# A nanobody against bacterial deoxyuridine 5'-triphosphate nucleotidohydrolase

The target is a bacterial deoxyuridine 5'-triphosphate nucleotidohydrolase (dUTPase), the enzyme that hydrolyses dUTP to dUMP.

Target sequence: MKIKVKKLSPDAILPEYHSEGAAGADIYCCLEKDIELKPNEIVIIPTGLAVEIPEGYELQIRPRSGLASKGIILPNSPGTIDSDYRGEIKVIVMNLSGSNFVIKKHDRIAQMVLSKFEKIEFIEVDELSPTRRGEGGFGSTGVKRKF

The binder is a 126-residue nanobody (VHH).

Starting sequence: QVQLVESGGGLVQAGGSLRLSCAVSGRTSGLHVMGWFRQAPGKEREFVAGINTDLGITYVADSAKGRFTISRDNAKNSVYLQMDSLKPEDTALYYCAATLILNPPDPSLPSRYQYWGQGTQVTVSS

Co-folded model of the target and the binder:
Amino acid sequence: MKIKVKKLSPDAILPEYHSEGAAGADIYCCLEKDIELKPNEIVIIPTGLAVEIPEGYELQIRPRSGLASKGIILPNSPGTIDSDYRGEIKVIVMNLSGSNFVIKKHDRIAQMVLSKFEKIEFIEVDELSPTRRGEGGFGSTGVKRKF
Amino acid sequence: QVQLVESGGGLVQAGGSLRLSCAVSGRTSGLHVMGWFRQAPGKEREFVAGINTDLGITYVADSAKGRFTISRDNAKNSVYLQMDSLKPEDTALYYCAATLILNPPDPSLPSRYQYWGQGTQVTVSS
């Protein structure tokens, strides 16, 4: 699918798929300088990009596994970019590793996945239809439950 | 590119007031934490006041508490430092600074700020 993208800085880099099977395109930082992120610090990383997402779709901002395994997380993951948002795509990053972490300009800090969604019209009722599961959840059948 | 330009400095008598302004231009997104620092000749740069508009929190150094107030006007992309009851020891070059770090545990550290203005001189005569 084609998505219109606007560079808000000439230094911005377009997202890239790094394999044929990749579900997400890697998102680059658009920083003027490297940022040292101390333990428990949160930073809002600019990408220098704005996009036009078709109605009925969202753009999900997801972590990269290599960063997540180092304790570098996106606290709001998956982040949602709405189809009517025209502002800069920003990535919220938190350092939970216990060590300082340097985010370099043009690092691949996250990935984006285009996803379709349905809007809900809620119908308030007094009763729901019965199912075999019923109100069972949160281990109501325990860890011994067969598939 | 983010640019910070200070103004409103000048010469004032002790007990007087000044209002410093910091105009922010360029890509201003993500600059929700801003501060004022000052540097007197022969001294290290020291924190004066900071603001995180997203959390509704302001920070004021002990030397300025009760005398200085920091505020932000998002419509004008400007941060202000109202300085009242000025003392000769407030004489310094005043810098505006900004950080992309949302929750700096110590907003008084210059190393936590990525963007700096050129400074505006405040001189308080006795």

Residues are numbered sequentially along each chain, without an antibody numbering scheme. The site centres on target residues 30 to 46, where strands bring the hydrophobic Ile35, Ile42, Val43 and Ile44 together with the acidic Glu36 and Glu41. Neighbouring loops supply Leu31, Glu32, Lys33, Lys38 and Glu88. The nanobody engages this surface mainly through CDR3, while Arg27 and Ser29 of CDR1 reach the target's Glu88.

All complexes here are computer models, and the binding outcomes are predictions drawn from them, not measurements. Each mutant carries one substitution and is compared with the parent sequence, meaning the best design up to that point.

## L100D

Replacing Leu100 in CDR3 with aspartate makes predicted affinity much lower. The leucine rests against the target's Ile35, and its backbone hydrogen-bonds to that of Ile44. The aspartate mutant cannot be placed reliably on the target, so its contacts are unknown. A short, charged side chain is probably costly to bury on this hydrophobic patch.

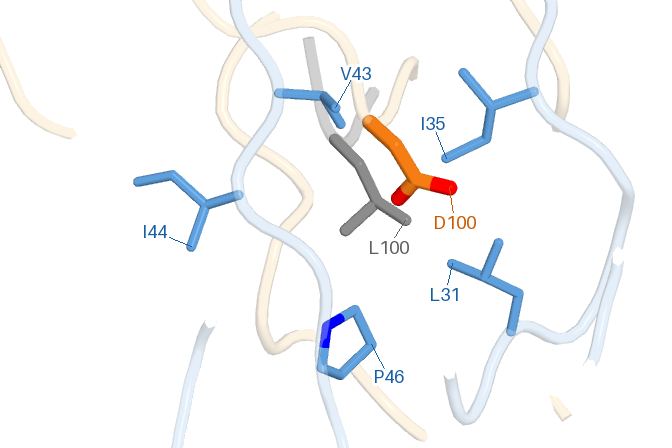
L100D beside target Leu31, Ile35, Val43, Ile44 and Pro46, with the old side chain in gray, the new one in orange and the target's residues in blue. Throughout, dashed lines are the polar contacts of just the one model drawn; a bond that most other predictions lack is treated as absent in the text.

## N103F

With phenylalanine in place of Asn103 in CDR3, the modelled interface deteriorates. The asparagine hydrogen-bonds to the backbone of target Asn40 and Ile42 and lies against Glu41 and Ile42. No dependable binding arrangement emerges for the mutant, perhaps because a phenyl ring cannot make the bonds that hold this part of the loop.

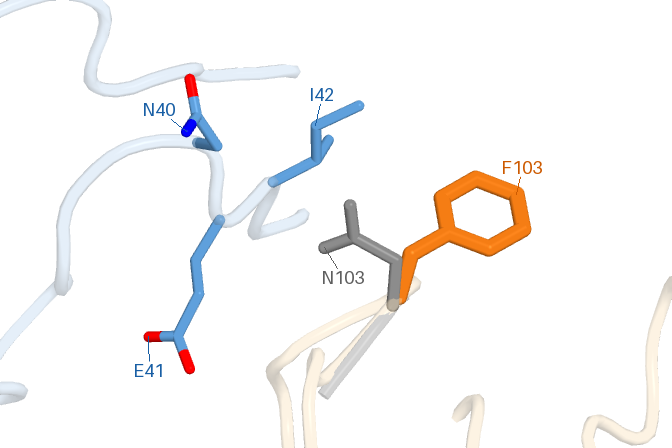
L100's CDR3 neighbour substitution N103F, drawn with target Asn40, Glu41 and Ile42.

## L100N

The L100N mutant scores far below the parent sequence. Its position on the target is again uncertain, leaving nothing to compare with the leucine's contacts at Ile35 and Ile44. Since asparagine is neutral, charge alone is unlikely to explain the aspartate result. Both small polar residues give up the leucine's nonpolar surface.

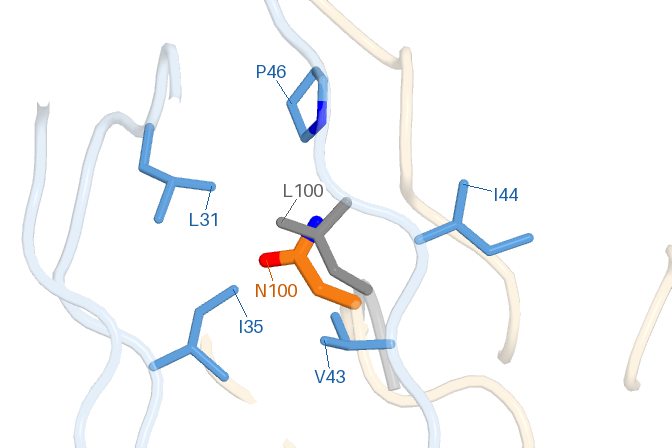
L100N among target Leu31, Ile35, Val43, Ile44 and Pro46.

## Y115D

Predicted affinity decreases when Tyr115, at the end of CDR3, becomes aspartate. The tyrosine leans on the target's Glu32, whereas the aspartate makes no lasting contact. Binder Leu102 picks up a contact with target Ile44, but this does not compensate. The likely costs are the missing ring and a negative charge introduced near a glutamate.

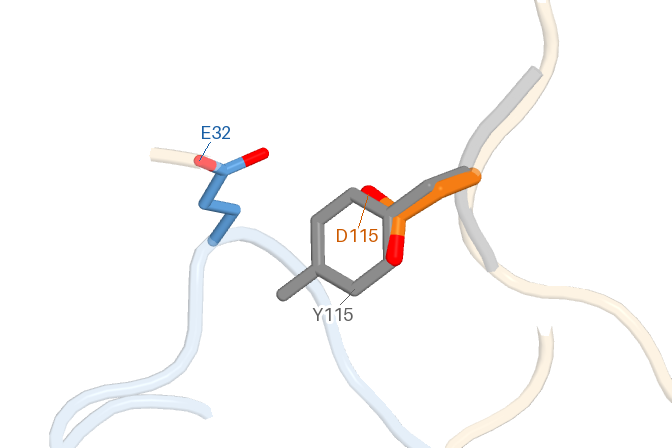
Y115D next to target Glu32.

## N103D

Aspartate at position 103 gives a lower predicted affinity. The asparagine's bonds to the target backbone at Asn40 and Ile42 disappear, and the new residue forms no persistent contact. Elsewhere, binder Arg27 moves against Glu88, but Ser29 lets go of Glu88 and Lys90, and Arg112 loses its salt bridge to Glu36. Aspartate has nearly the shape of asparagine, yet it lacks the amide hydrogen-bond donor and may be repelled by the target's Glu41.

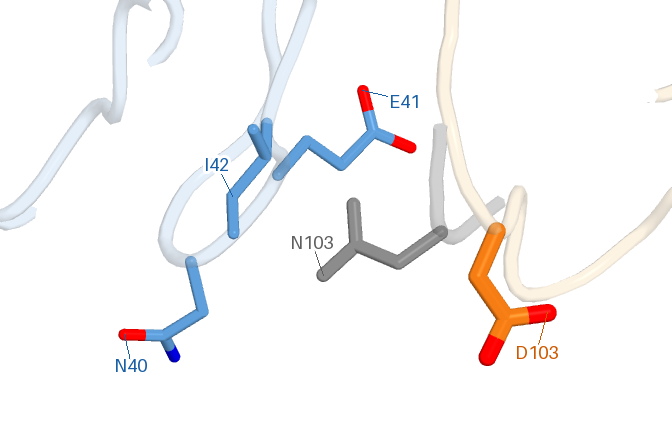
N103D with target Asn40, Glu41 and Ile42.

## N103L

The N103L mutant scores below the parent sequence. Leucine only grazes the target's Ile42 and makes none of the asparagine's hydrogen bonds, and the salt bridge from binder Arg112 to Glu36 is also lost. Taken together, the aromatic, acidic and aliphatic replacements suggest that this position depends on the hydrogen bonding of a neutral amide.

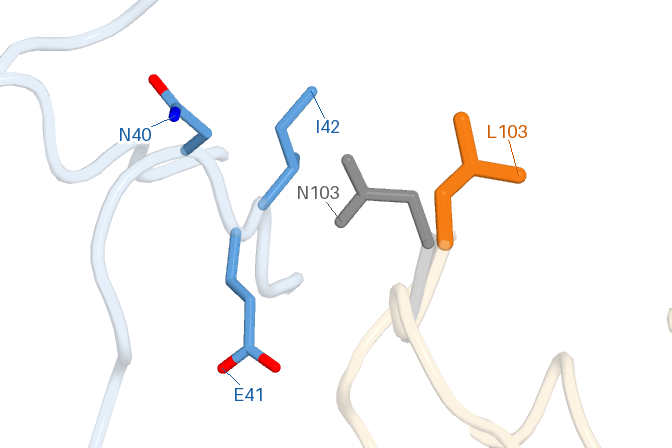
N103L facing target Asn40, Glu41 and Ile42.

## L100Y

Changing Leu100 to tyrosine increases predicted affinity. The ring keeps the contact with target Ile35 and extends to Leu31, although the backbone bond to Ile44 is no longer seen. Other binder residues adjust: the Gln1 backbone and Tyr115 hydrogen-bond to Glu32, and Tyr115 meets Lys33, while Ser29 leaves Lys90 and Gln114 leaves Ile35. Wider coverage of the hydrophobic patch and firmer anchoring at Glu32 may both contribute. L100Y is carried into the parent sequence.

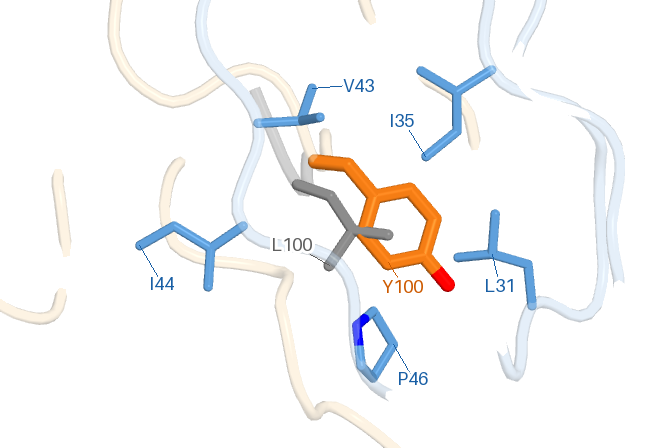
L100Y alongside target Leu31, Ile35, Val43, Ile44 and Pro46.

## S29N

Replacing Ser29 in CDR1 with asparagine lowers predicted affinity. Both residues hydrogen-bond to the target's Glu88, and the larger asparagine also presses against it. These contacts do not account for the decline.

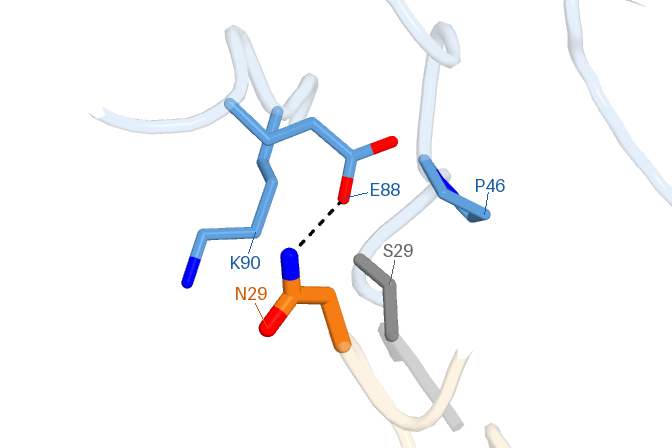
S29N near target Pro46, Glu88 and Lys90.

## R112K

The modelled interface deteriorates when Arg112 in CDR3 becomes lysine. The arginine forms salt bridges with target Glu36 and Glu41, hydrogen-bonds to the Glu36 backbone and lies along Lys38 despite their like charges. Lysine keeps the Glu41 bridge and stays close to the positive Lys38, but no longer engages Glu36. Its amino group apparently cannot span both glutamates as the broad guanidinium does.

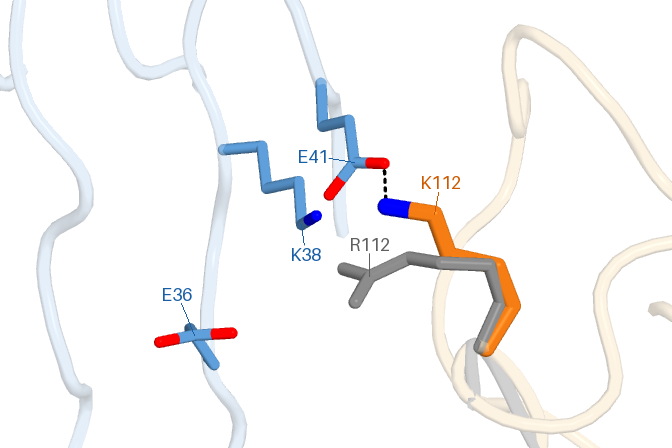
R112K with target Glu36, Lys38 and Glu41.

## Y115W

Tryptophan in place of Tyr115 gives a higher predicted affinity. In the parent sequence, the tyrosine hydrogen-bonds to target Glu32 and touches Lys33. The tryptophan does both and also lays its larger ring against Glu32. Nearby, binder Val2 gains a contact with Glu32 as Gln1 loses its hydrogen bond there, and Tyr100 now touches Lys33 and bonds to the Glu32 backbone. The indole seems to tighten the fit around this target loop. Y115W joins L100Y in the parent sequence.

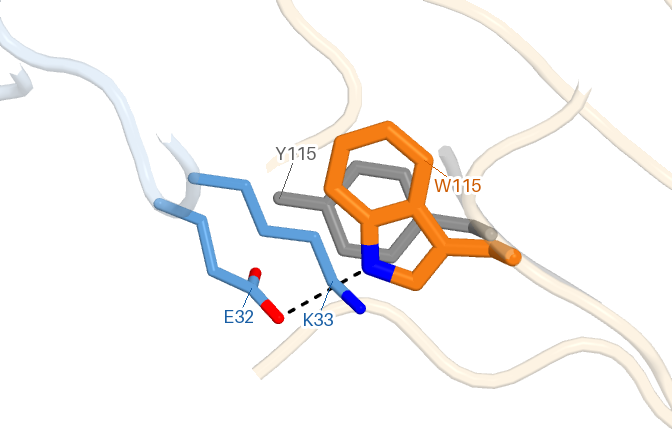
Y115W beside target Glu32 and Lys33.

## Y100R

Predicted affinity decreases sharply with arginine at position 100. The tyrosine contacts target Leu31, Lys33 and Ile35 and bonds to the Glu32 backbone. Of these, arginine retains only Ile35, adding a contact with Pro46 and a salt bridge to Glu32. Binder Arg27 also pairs with Glu32 and Ser29 bonds to Lys90, but Val2 loses a backbone bond to Glu32, Ser29 leaves Pro46 and Leu102 leaves Ile44. The new salt bridges appear to be a poor exchange for the tyrosine's fit.

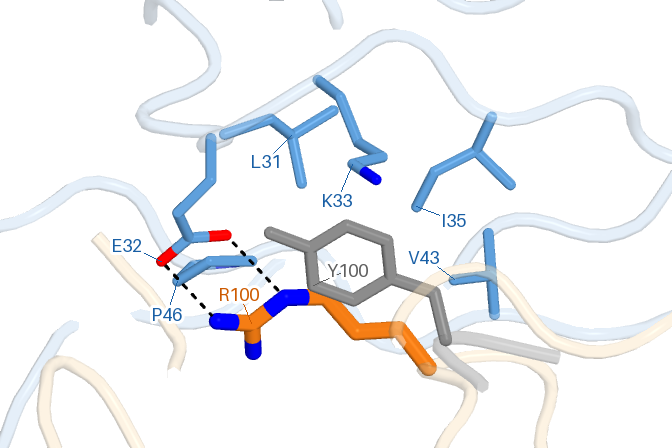
Y100R among target Leu31, Glu32, Lys33, Ile35, Val43 and Pro46.

## P104T

The P104T mutant, altered in CDR3, scores below the parent sequence. Proline and threonine each just brush the target's Glu41, and the only other change is that binder Gln1 loses contact with Glu32. The contacts explain little, though proline may help by restraining the loop next to Asn103.

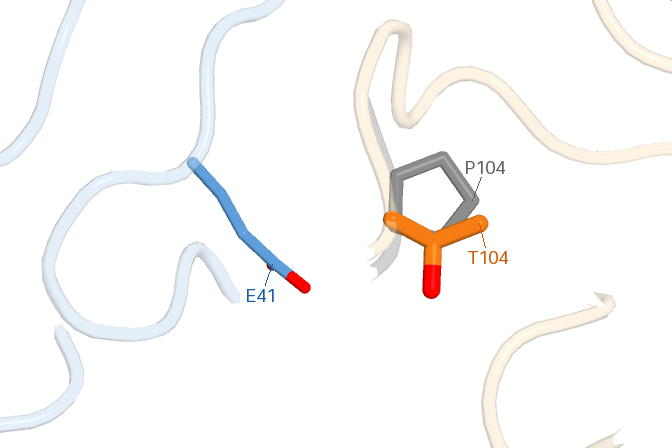
P104T near target Glu41.

## Y100F

With phenylalanine replacing Tyr100, the modelled interface deteriorates substantially. The ring still meets target Leu31 and Ile35, but it now touches Val43 and Pro46 in place of Lys33, and the bond to the Glu32 backbone is gone. Binder Ser29 also leaves Pro46, and Gln114 loses a bond to the Asp34 backbone. The two side chains differ only by a hydroxyl, which suggests that this group anchors the ring and that hydrophobic bulk alone is insufficient.

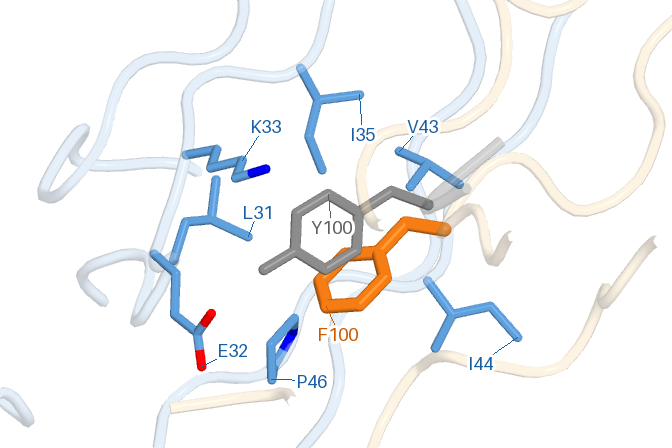
Y100F with target Leu31, Glu32, Lys33, Ile35, Val43, Ile44 and Pro46.

## R112A

Shortening Arg112 to alanine makes predicted affinity far lower. Alanine keeps no stable hold on the target, so the links to Glu36, Lys38 and Glu41 all go. The effect spreads along the binder: Tyr100 trades Lys33 and the Glu32 backbone for Val43, Gln114 loses its bond to Asp34, and Arg27 gains contacts with Glu32. The arginine probably helps position CDR3 as well as pairing charges.

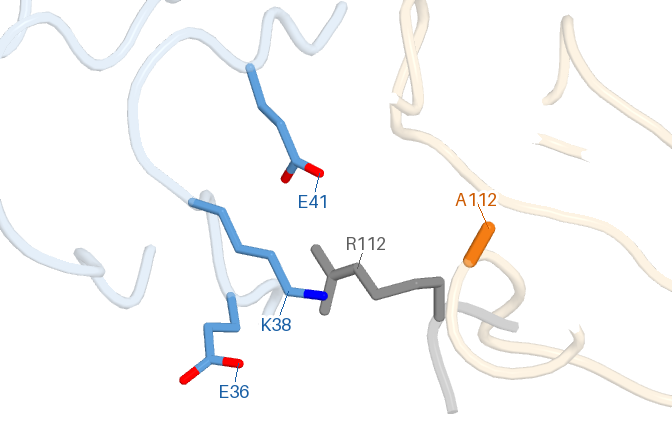
R112A opposite target Glu36, Lys38 and Glu41.

## L102F

Predicted affinity increases when Leu102 in CDR3 becomes phenylalanine. Both residues make a backbone-to-backbone hydrogen bond with target Ile42 and sit against Ile42 and Ile44. The partners are unchanged, so the reason is uncertain, but the larger ring may cover the isoleucines more fully. L102F is kept.

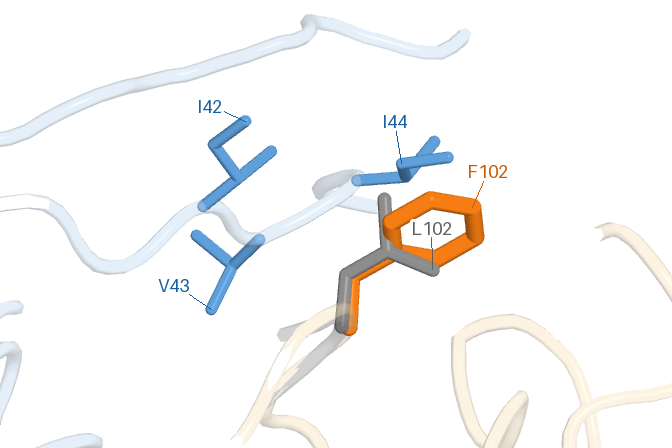
L102F next to target Ile42, Val43 and Ile44.

## The design with L100Y, L102F and Y115W

The best design combines these three substitutions. Its predicted affinity is much higher than that of the starting nanobody, and its interface is modelled with confidence.

Final sequence: QVQLVESGGGLVQAGGSLRLSCAVSGRTSGLHVMGWFRQAPGKEREFVAGINTDLGITYVADSAKGRFTISRDNAKNSVYLQMDSLKPEDTALYYCAATYIFNPPDPSLPSRYQWWGQGTQVTVSS

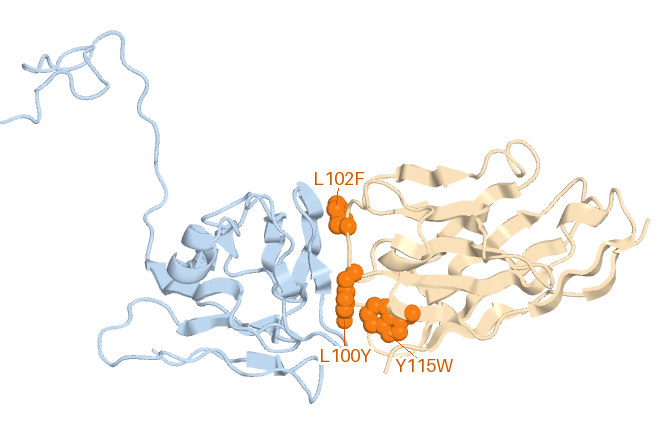
The whole final complex, with the target in pale blue, the binder in pale orange and the side chains that differ from the start as orange spheres.

## What the predictions favor at this site

The predictions favor aromatic residues at three CDR3 positions. Position 100 does best with tyrosine, which covers target Leu31 and Ile35 while bonding to the Glu32 backbone. At 115, tryptophan offers a broad ring and a hydrogen bond to the loop at Glu32 and Lys33. At 102, phenylalanine suits the nonpolar surface of Ile42 and Ile44.

Polar anchors complete the modelled interface. Binder Asn103 supplies a neutral amide for the target backbone at Asn40 and Ile42, and Arg112 spans Glu36 and Glu41. Ser29 and Pro104 are also preferred, though each is compared with only one alternative.

The models argue against small polar residues, arginine or phenylalanine at 100, acidic or hydrophobic residues at 103, aspartate at 115, and lysine or alanine at 112. Even conservative substitutions lower predicted affinity here when they remove a group that bonds to the target backbone.